# Designing a minibinder against TrbM

Our target was the TrbM protein from Paracoccaceae.

Target sequence: MKYLYLATAVLALSPAAADAGAIESACQRAGKPVSRALCSCIQSVADRTLSRSDQKLAAKLLRDPDKADEIRASRRNSHKAFWERYRAFGSRAEQTCS

Starting minibinder: NKEERMEFVALSAEQAFEDIGNGATMEEVEELFVKLFKEEFPDVTEKELEKYLDKFKKRVQIKLLLFG

Predicted structure:
């Protein structure tokens, strides 16, 4: 009976809860010698500083450098506003995860 | 104090090496960091050097990942 409760609690906390976020997944694919701990830390910062939609766009930029260049150089106010939030996120990640 | 100066120098080195993609490899940048840090702090311990080198590498990796 105690053993069944422990097994249930482990399953509730197991791999489904540990699934990589969009930024963490993109981070792990960005370069060959990439620390998983660093990617996890960066995702944690994103969870505190970026909306879910901003995180999805950020992950896309990590996978697509041409899109990142397009957003960075864009004159659209929505892209400028996103880039400011993204830069603030990056600064926080450097501060927190280094 | 000495630790505050080491932190300041490490942050300044990060700013100076923002152009990592301009023909320098990560290994070359690391070697230069170690050389310059030891020149500034000749009595730095290996443990202190590893600490600040590790911080420097992580900050560069984050910059390259997010802004490279």
């Amino acid at each position: 009976m105690k053993y069944l409760y422990l097994a249930t609690a482990v399953l509730a906390l197991s791999p489904a809860a540990a699934d990589a976020g969009a930024i963490e997944s993109a981070c792990q694919r960005a370069g060959k010698p990439v620390s998983r701990a660093l990617c996890s830390c960066i995702q944690s910062v994103a969870d505190r500083t970026l909306s879910r939609s901003d995180q999805k766009l950020a992950a896309k930029l990590l996978r697509d450098p041409d899109k990142a260049d397009e957003i960075r150089a864009s004159r659209r106010n929505s892209h400028k506003a996103f880039w400011e939030r993204y830069r603030a996120f990056g600064s926080r990640a450097e501060q927190t995860c280094s | 104090n000495k630790e505050e100066r080491m932190e300041f120098v490490a942050l300044s080195a990060e700013q100076a090496f923002e152009d990592i993609g301009n023909g320098a490899t990560m290994e070359e940048v690391e070697e230069l960091f170690v050389k310059l840090f030891k020149e500034e702090f000749p009595d730095v311990t290996e443990k202190e050097l590893e600490k600040y080198l590790d911080k420097f590498k992580k900050r560069v990796q984050i910059k390259l990942l997010l802004f490279g």

Every structure and binding outcome here was computed, and none was measured.

## 1. Positions 61 and 66

Compared with our starting design, the candidate carrying serine in place of Gln61 and lysine in place of Leu66 showed a large predicted loss of affinity. Both positions lay in the binder's third helix. Gln61 had only brushed the target, but Leu66 had rested against target Tyr86 and Phe89, probably a poor spot for a charge. No reliable pose emerged, and the start remained the running best.

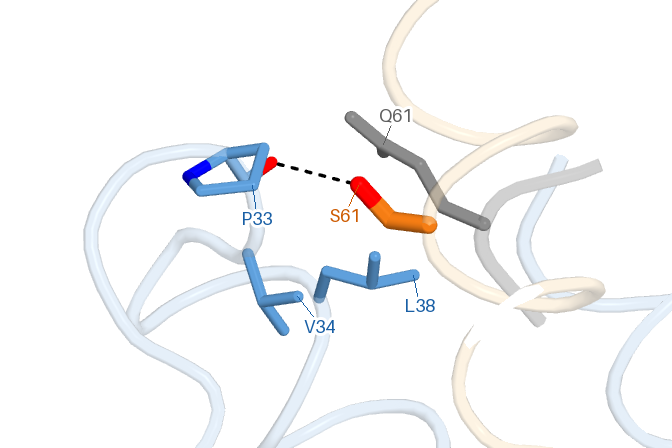
Serine (orange) in place of Gln61 (gray), with target Pro33, Val34 and Leu38 (blue). Throughout, dashed lines are the polar contacts of just the one model drawn; the text counts only contacts that most of the models share.

## 2. Positions 58 and 67

The predicted verdict on arginine in place of Lys58 and glycine in place of Phe67 was improved binding. Position 58 still touched target Ser98, while glycine gave up the ring's contacts with target Trp83, Tyr86, Arg87 and Gly90. So where was the gain? Possibly in charge: binder Arg59 formed a salt bridge with target Glu94, and binder Glu14 no longer sat near that same negative residue. This became the running best.

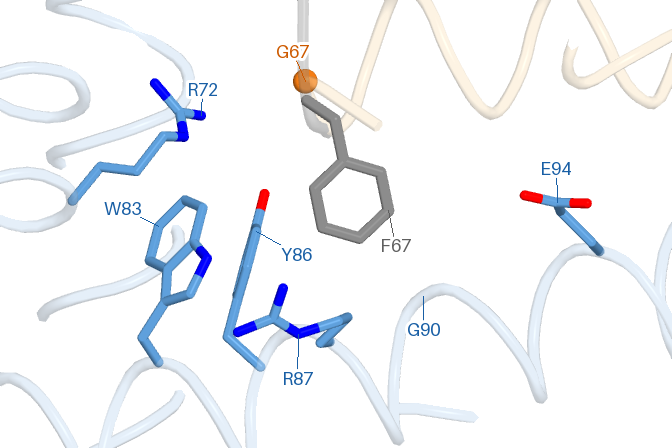
Glycine in place of Phe67, with target Arg72, Trp83, Tyr86 and Arg87.

## 3. Positions 16 and 66

With glycine in place of Ala16 and phenylalanine in place of Leu66, we had a far weaker predicted hit than the running best. The ring reached beyond target Phe89 to Leu62, Tyr86 and Gly90, but binder Ile62 and Lys63 lost some packing, and Glu14 approached target Glu94 again. Position 16 made no lasting target contact, though glycine may have destabilized the first helix. We kept neither replacement.

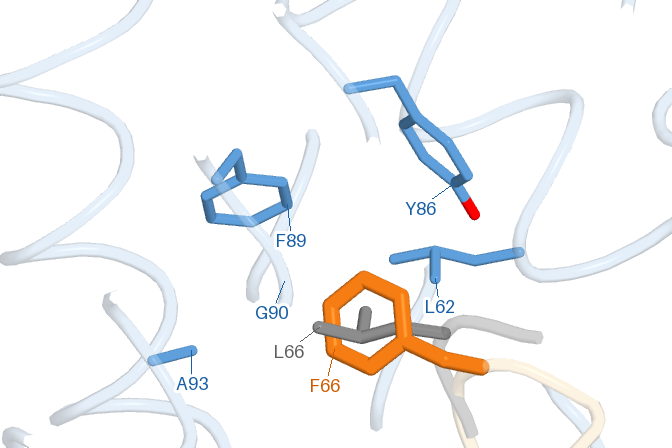
Phenylalanine in place of Leu66, with target Leu62, Tyr86, Phe89 and Gly90.

## 4. Positions 67 and 68

What phenylalanine in place of Gly67 and asparagine in place of Gly68 did, basically, was reduce predicted binding. The ring regained target Tyr86, Arg87 and Gly90, while the terminal asparagine only grazed the target. However, binder Arg59 lost its salt bridge and Glu14 returned toward target Glu94, which may have outweighed the packing. The running best stood.

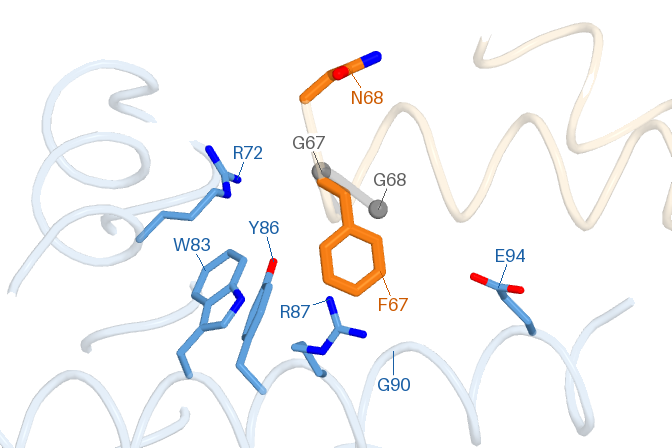
Phenylalanine in place of Gly67 and asparagine in place of Gly68, with target Tyr86, Arg87 and Gly90.

## 5. Positions 12, 64 and 68

Bearing alanine in place of Ser12, glutamate in place of Leu64 and asparagine in place of Gly68, the binder was predicted to bind far less strongly. Position 12 stayed off the interface, Glu64 skimmed target Lys32, and Asn68 made only glancing contacts. Binder Arg59 again lost its salt bridge, a possible contributor, and we dropped the candidate.

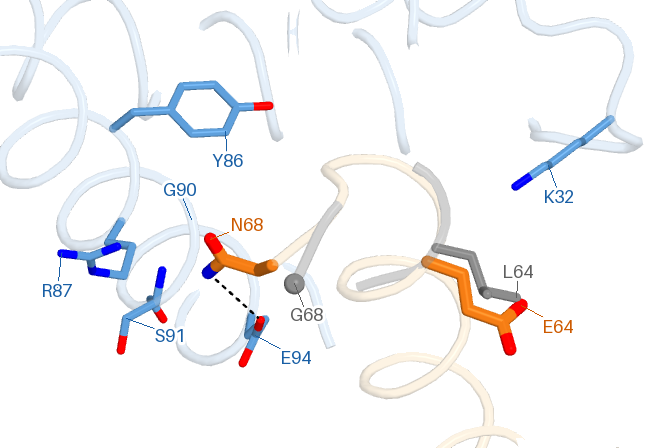
Asparagine in place of Gly68 and glutamate in place of Leu64, with target Lys32, Tyr86 and Glu94.

## 6. Positions 59 and 63

Compared with the running best, the candidate carrying valine in place of Arg59 and arginine in place of Lys63 showed a predicted loss of affinity. Both original side chains had formed salt bridges with target Glu94. Arg63 preserved its bridge, but uncharged valine could only lean against the glutamate, making it the likelier culprit. Neither replacement stayed.

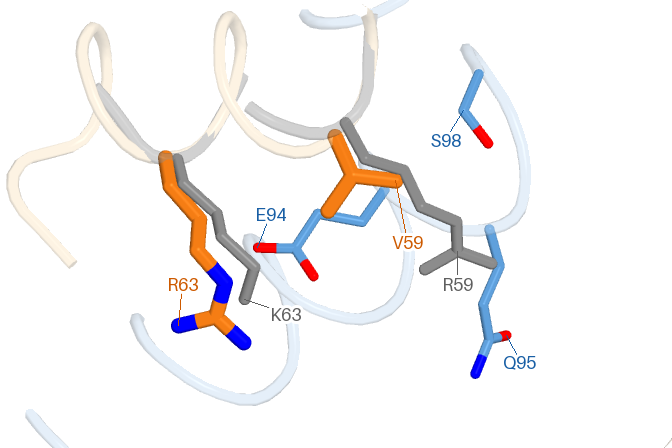
Valine in place of Arg59 and arginine in place of Lys63, with target Glu94 and Ser98.

## 7. Positions 34, 66 and 68

The predicted verdict on proline in place of binder Val34, phenylalanine in place of Leu66 and asparagine in place of Gly68 was sharply reduced binding. The ring again broadened its contacts, but binder Ile62 lost target Ala93, and Glu14 neared target Glu94. Neither Pro34 nor Asn68 held the target, and proline may have disrupted the second helix. We set this candidate aside.

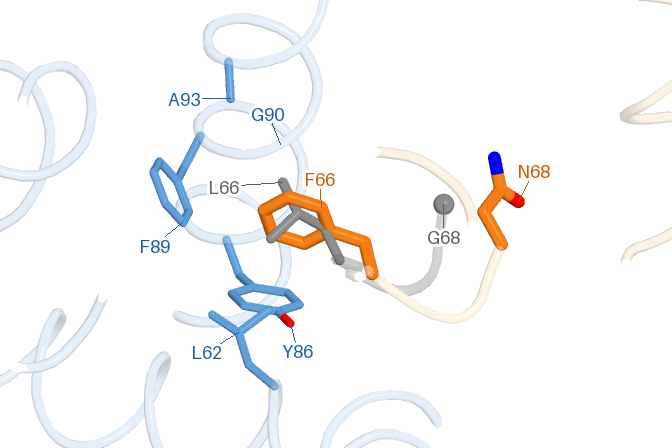
Phenylalanine in place of Leu66 and asparagine in place of Gly68, with target Leu62, Tyr86 and Phe89.

## 8. Positions 58 and 65

Tyrosine in place of both Arg58 and Leu65 gave a far weaker predicted hit than the running best, which we kept. Arg58 had touched target Ser98, and Leu65 had nestled against target Cys27 and Leu62. A larger ring with a polar tip may not have fitted that hydrophobic spot, but without a dependable pose we could not tell.

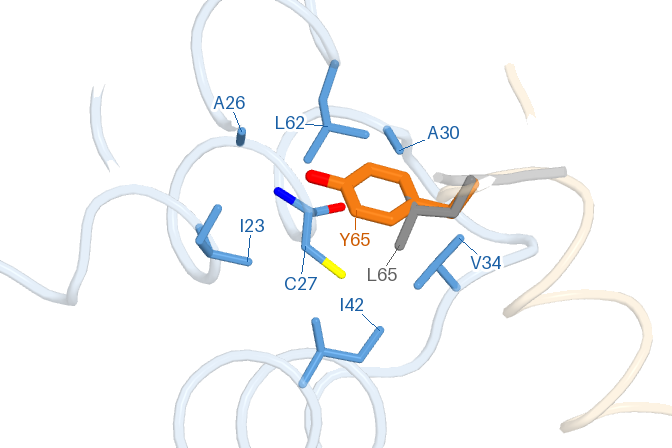
Tyrosine in place of Leu65, with target Cys27, Ala30 and Leu62.

## 9. Positions 58 and 61

What tryptophan in place of Arg58 and asparagine in place of Gln61 did was greatly reduce predicted binding. Tryptophan exchanged a flexible, charged chain beside target Ser98 for rigid bulk, and asparagine shortened the chain that had reached target Pro33. Either could have mattered. The pose was uncertain, and we kept neither.

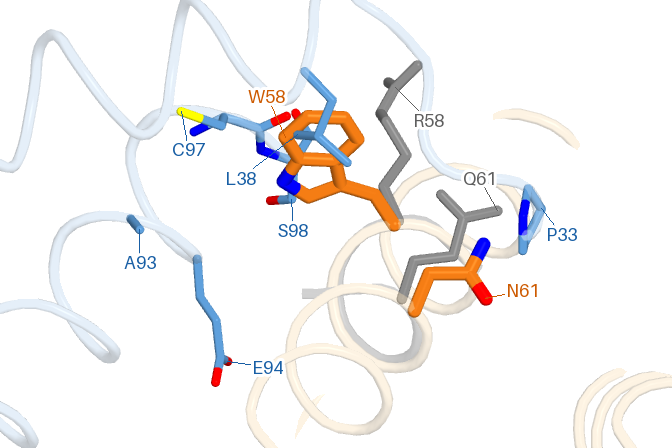
Tryptophan in place of Arg58 and asparagine in place of Gln61, laid onto the earlier design's pose, with target Pro33, Leu38 and Ser98.

## 10. Positions 61, 62 and 66

Bearing tyrosine in place of Gln61, leucine in place of Ile62 and glycine in place of Leu66, the binder was expected to bind much less strongly. Ile62 had fitted among target Leu38, Ala93, Glu94, Cys97 and Ser98. Reshaping it, enlarging its neighbor and removing the side chain facing target Phe89 plausibly disturbed the hydrophobic center. No convincing pose appeared, and the running best held.

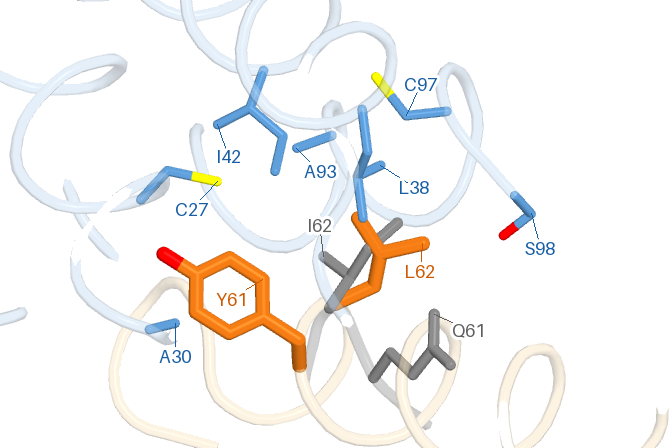
Leucine in place of Ile62 and tyrosine in place of Gln61, with target Leu38, Ala93 and Cys97.

## 11. Positions 63 and 66

Against the running best, the candidate carrying aspartate in place of Lys63 and methionine in place of Leu66 showed a large predicted loss of affinity. Methionine kept position 66 hydrophobic, but aspartate put a negative charge where lysine had paired with target Glu94. Repulsion was a reasonable guess, with no trustworthy pose to confirm it. We discarded both.

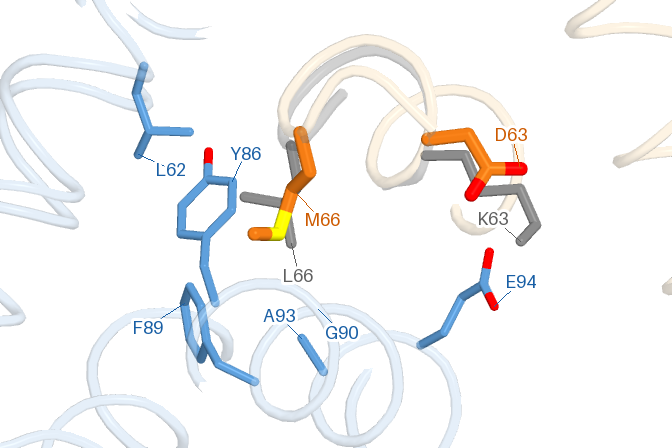
Methionine in place of Leu66 and aspartate in place of Lys63, with target Tyr86, Phe89 and Glu94.

## 12. Positions 59 and 66

The predicted verdict on asparagine in place of Arg59 and isoleucine in place of Leu66 was greatly reduced binding. Asparagine removed a positive partner for target Glu94, and isoleucine, branching nearer the backbone, may have fitted target Phe89 poorly. The pose was again unresolved, and neither replacement went forward.

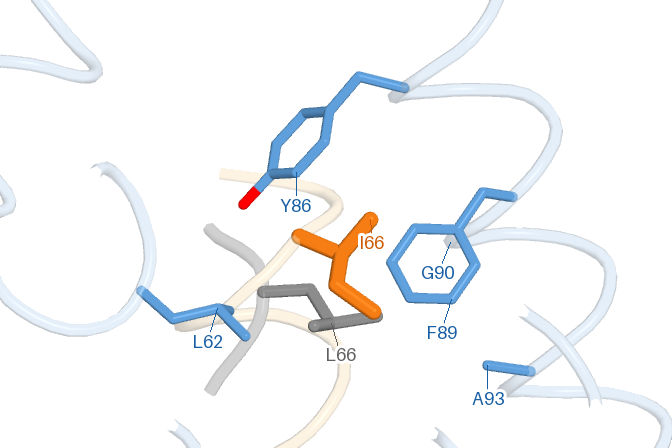
Isoleucine in place of Leu66, with target Tyr86, Phe89 and Ala93.

## 13. Positions 58 and 66

With lysine in place of Arg58 and phenylalanine in place of Leu66, we had a stronger predicted hit than the running best. Lysine touched target Leu38 as well as Ser98, and the ring spread across target Leu62, Tyr86, Phe89 and Gly90. Binder Gln61 also hydrogen-bonded to the backbone of target Pro33. Notice that this time the ring came without any glycine or proline added to a helix, which may explain the contrast with candidates 3 and 7. We carried both replacements forward.

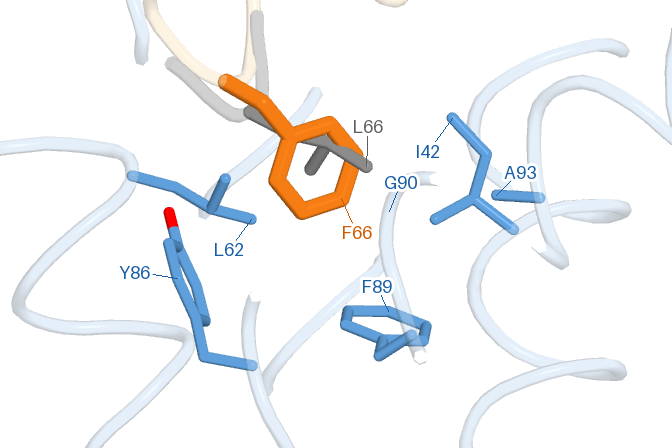
Phenylalanine in place of Leu66, with target Ile42, Leu62, Tyr86 and Phe89.

## 14. Positions 32, 44 and 67

What lysine in place of binder Leu32, isoleucine in place of Val44 and phenylalanine in place of Gly67 did was boost predicted binding. The first two, in the second helix and a loop, stayed off the interface. Phe67 met target Trp83, Tyr86 and Arg87, while binder Leu64 and Phe66 gained backbone hydrogen bonds to target Lys32 and Tyr86, respectively. Unlike in candidate 4, the Arg59 salt bridge survived, perhaps letting the added packing pay off. This trio gave us a new running best.

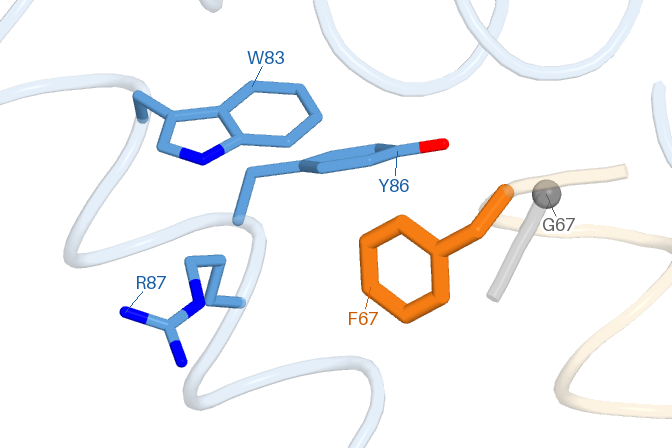
Phenylalanine in place of Gly67, with target Trp83, Tyr86 and Arg87.

## 15. Positions 58 and 63

Bearing tyrosine in place of Lys58 and arginine in place of Lys63, the binder was predicted to bind far less strongly. Tyrosine kept target Ser98 but lost Leu38, while arginine maintained the bridge to target Glu94. These modest contact changes did not explain so large a drop, although the lost charge at 58 may have contributed. Both lysines stayed.

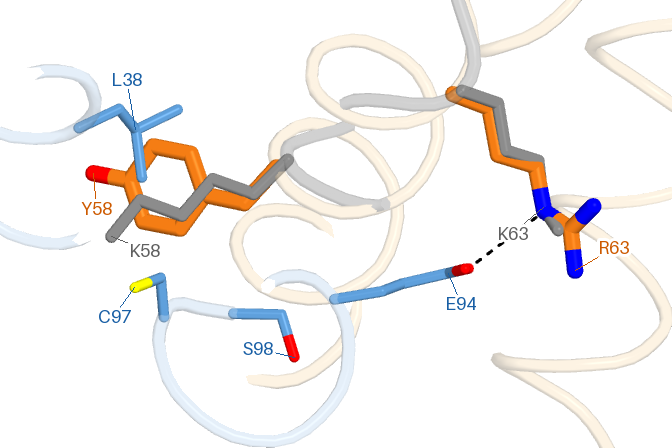
Tyrosine in place of Lys58 and arginine in place of Lys63, with target Leu38, Glu94 and Ser98.

## 16. Positions 32 and 66

Compared with the running best, the candidate carrying leucine in place of both binder Lys32 and Phe66 showed a large predicted loss of affinity. Leu66 retained target Tyr86 and Phe89 but no longer reached Ile42, Leu62, Gly90 or Ala93. Binder Arg59 also lost its salt bridge, and Glu14 approached target Glu94. Lost packing seemed a likely cause, though position 32 could have acted indirectly. We kept neither.

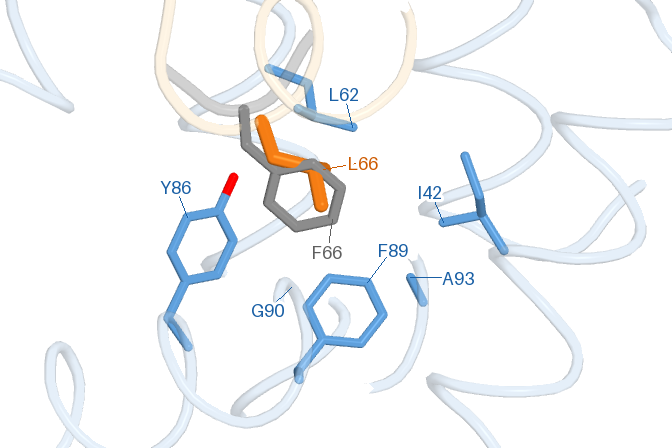
Leucine in place of Phe66, with target Ile42, Leu62, Tyr86 and Phe89.

## What TrbM wanted from a binder

The overall best was candidate 14: NKEERMEFVALSAEQAFEDIGNGATMEEVEEKFVKLFKEEFPDITEKELEKYLDKFKKRVQIKLLFFG

It was predicted to bind far better than the start, with a confidently modelled interface. Its net changes were Lys32, Ile44 and Phe66, and only the last touched the target.

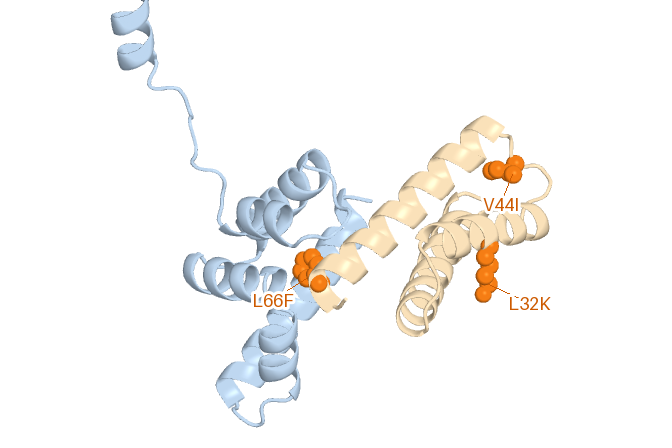
The final complex, with the target pale blue, the binder pale orange and side chains differing from the start as orange spheres.

So what did the predictions favor? The binder's third helix carried the interface, with aliphatic Ile62 against target Leu38 and Ala93, and Leu65 against target Cys27 and Leu62. Aromatic Phe66 covered the hydrophobic patch around target Phe89, and Phe67 lay against target Trp83, Tyr86 and Arg87, though neither ring guaranteed a gain.

Around that center, the predictions favored positive side chains: Arg59 and Lys63 paired with target Glu94, and flexible Lys58 beside target Ser98. Polar Gln61 supplied a hydrogen bond to the backbone of target Pro33.

They disfavored acidic residues near target Glu94, neutral residues at binder position 59, aromatic rings at 58 or 65, and asparagine at 68. Glycine at 16 and proline at 34, both within binder helices, also accompanied large predicted losses. Because replacements always came in groups, each of these preferences remained an inference.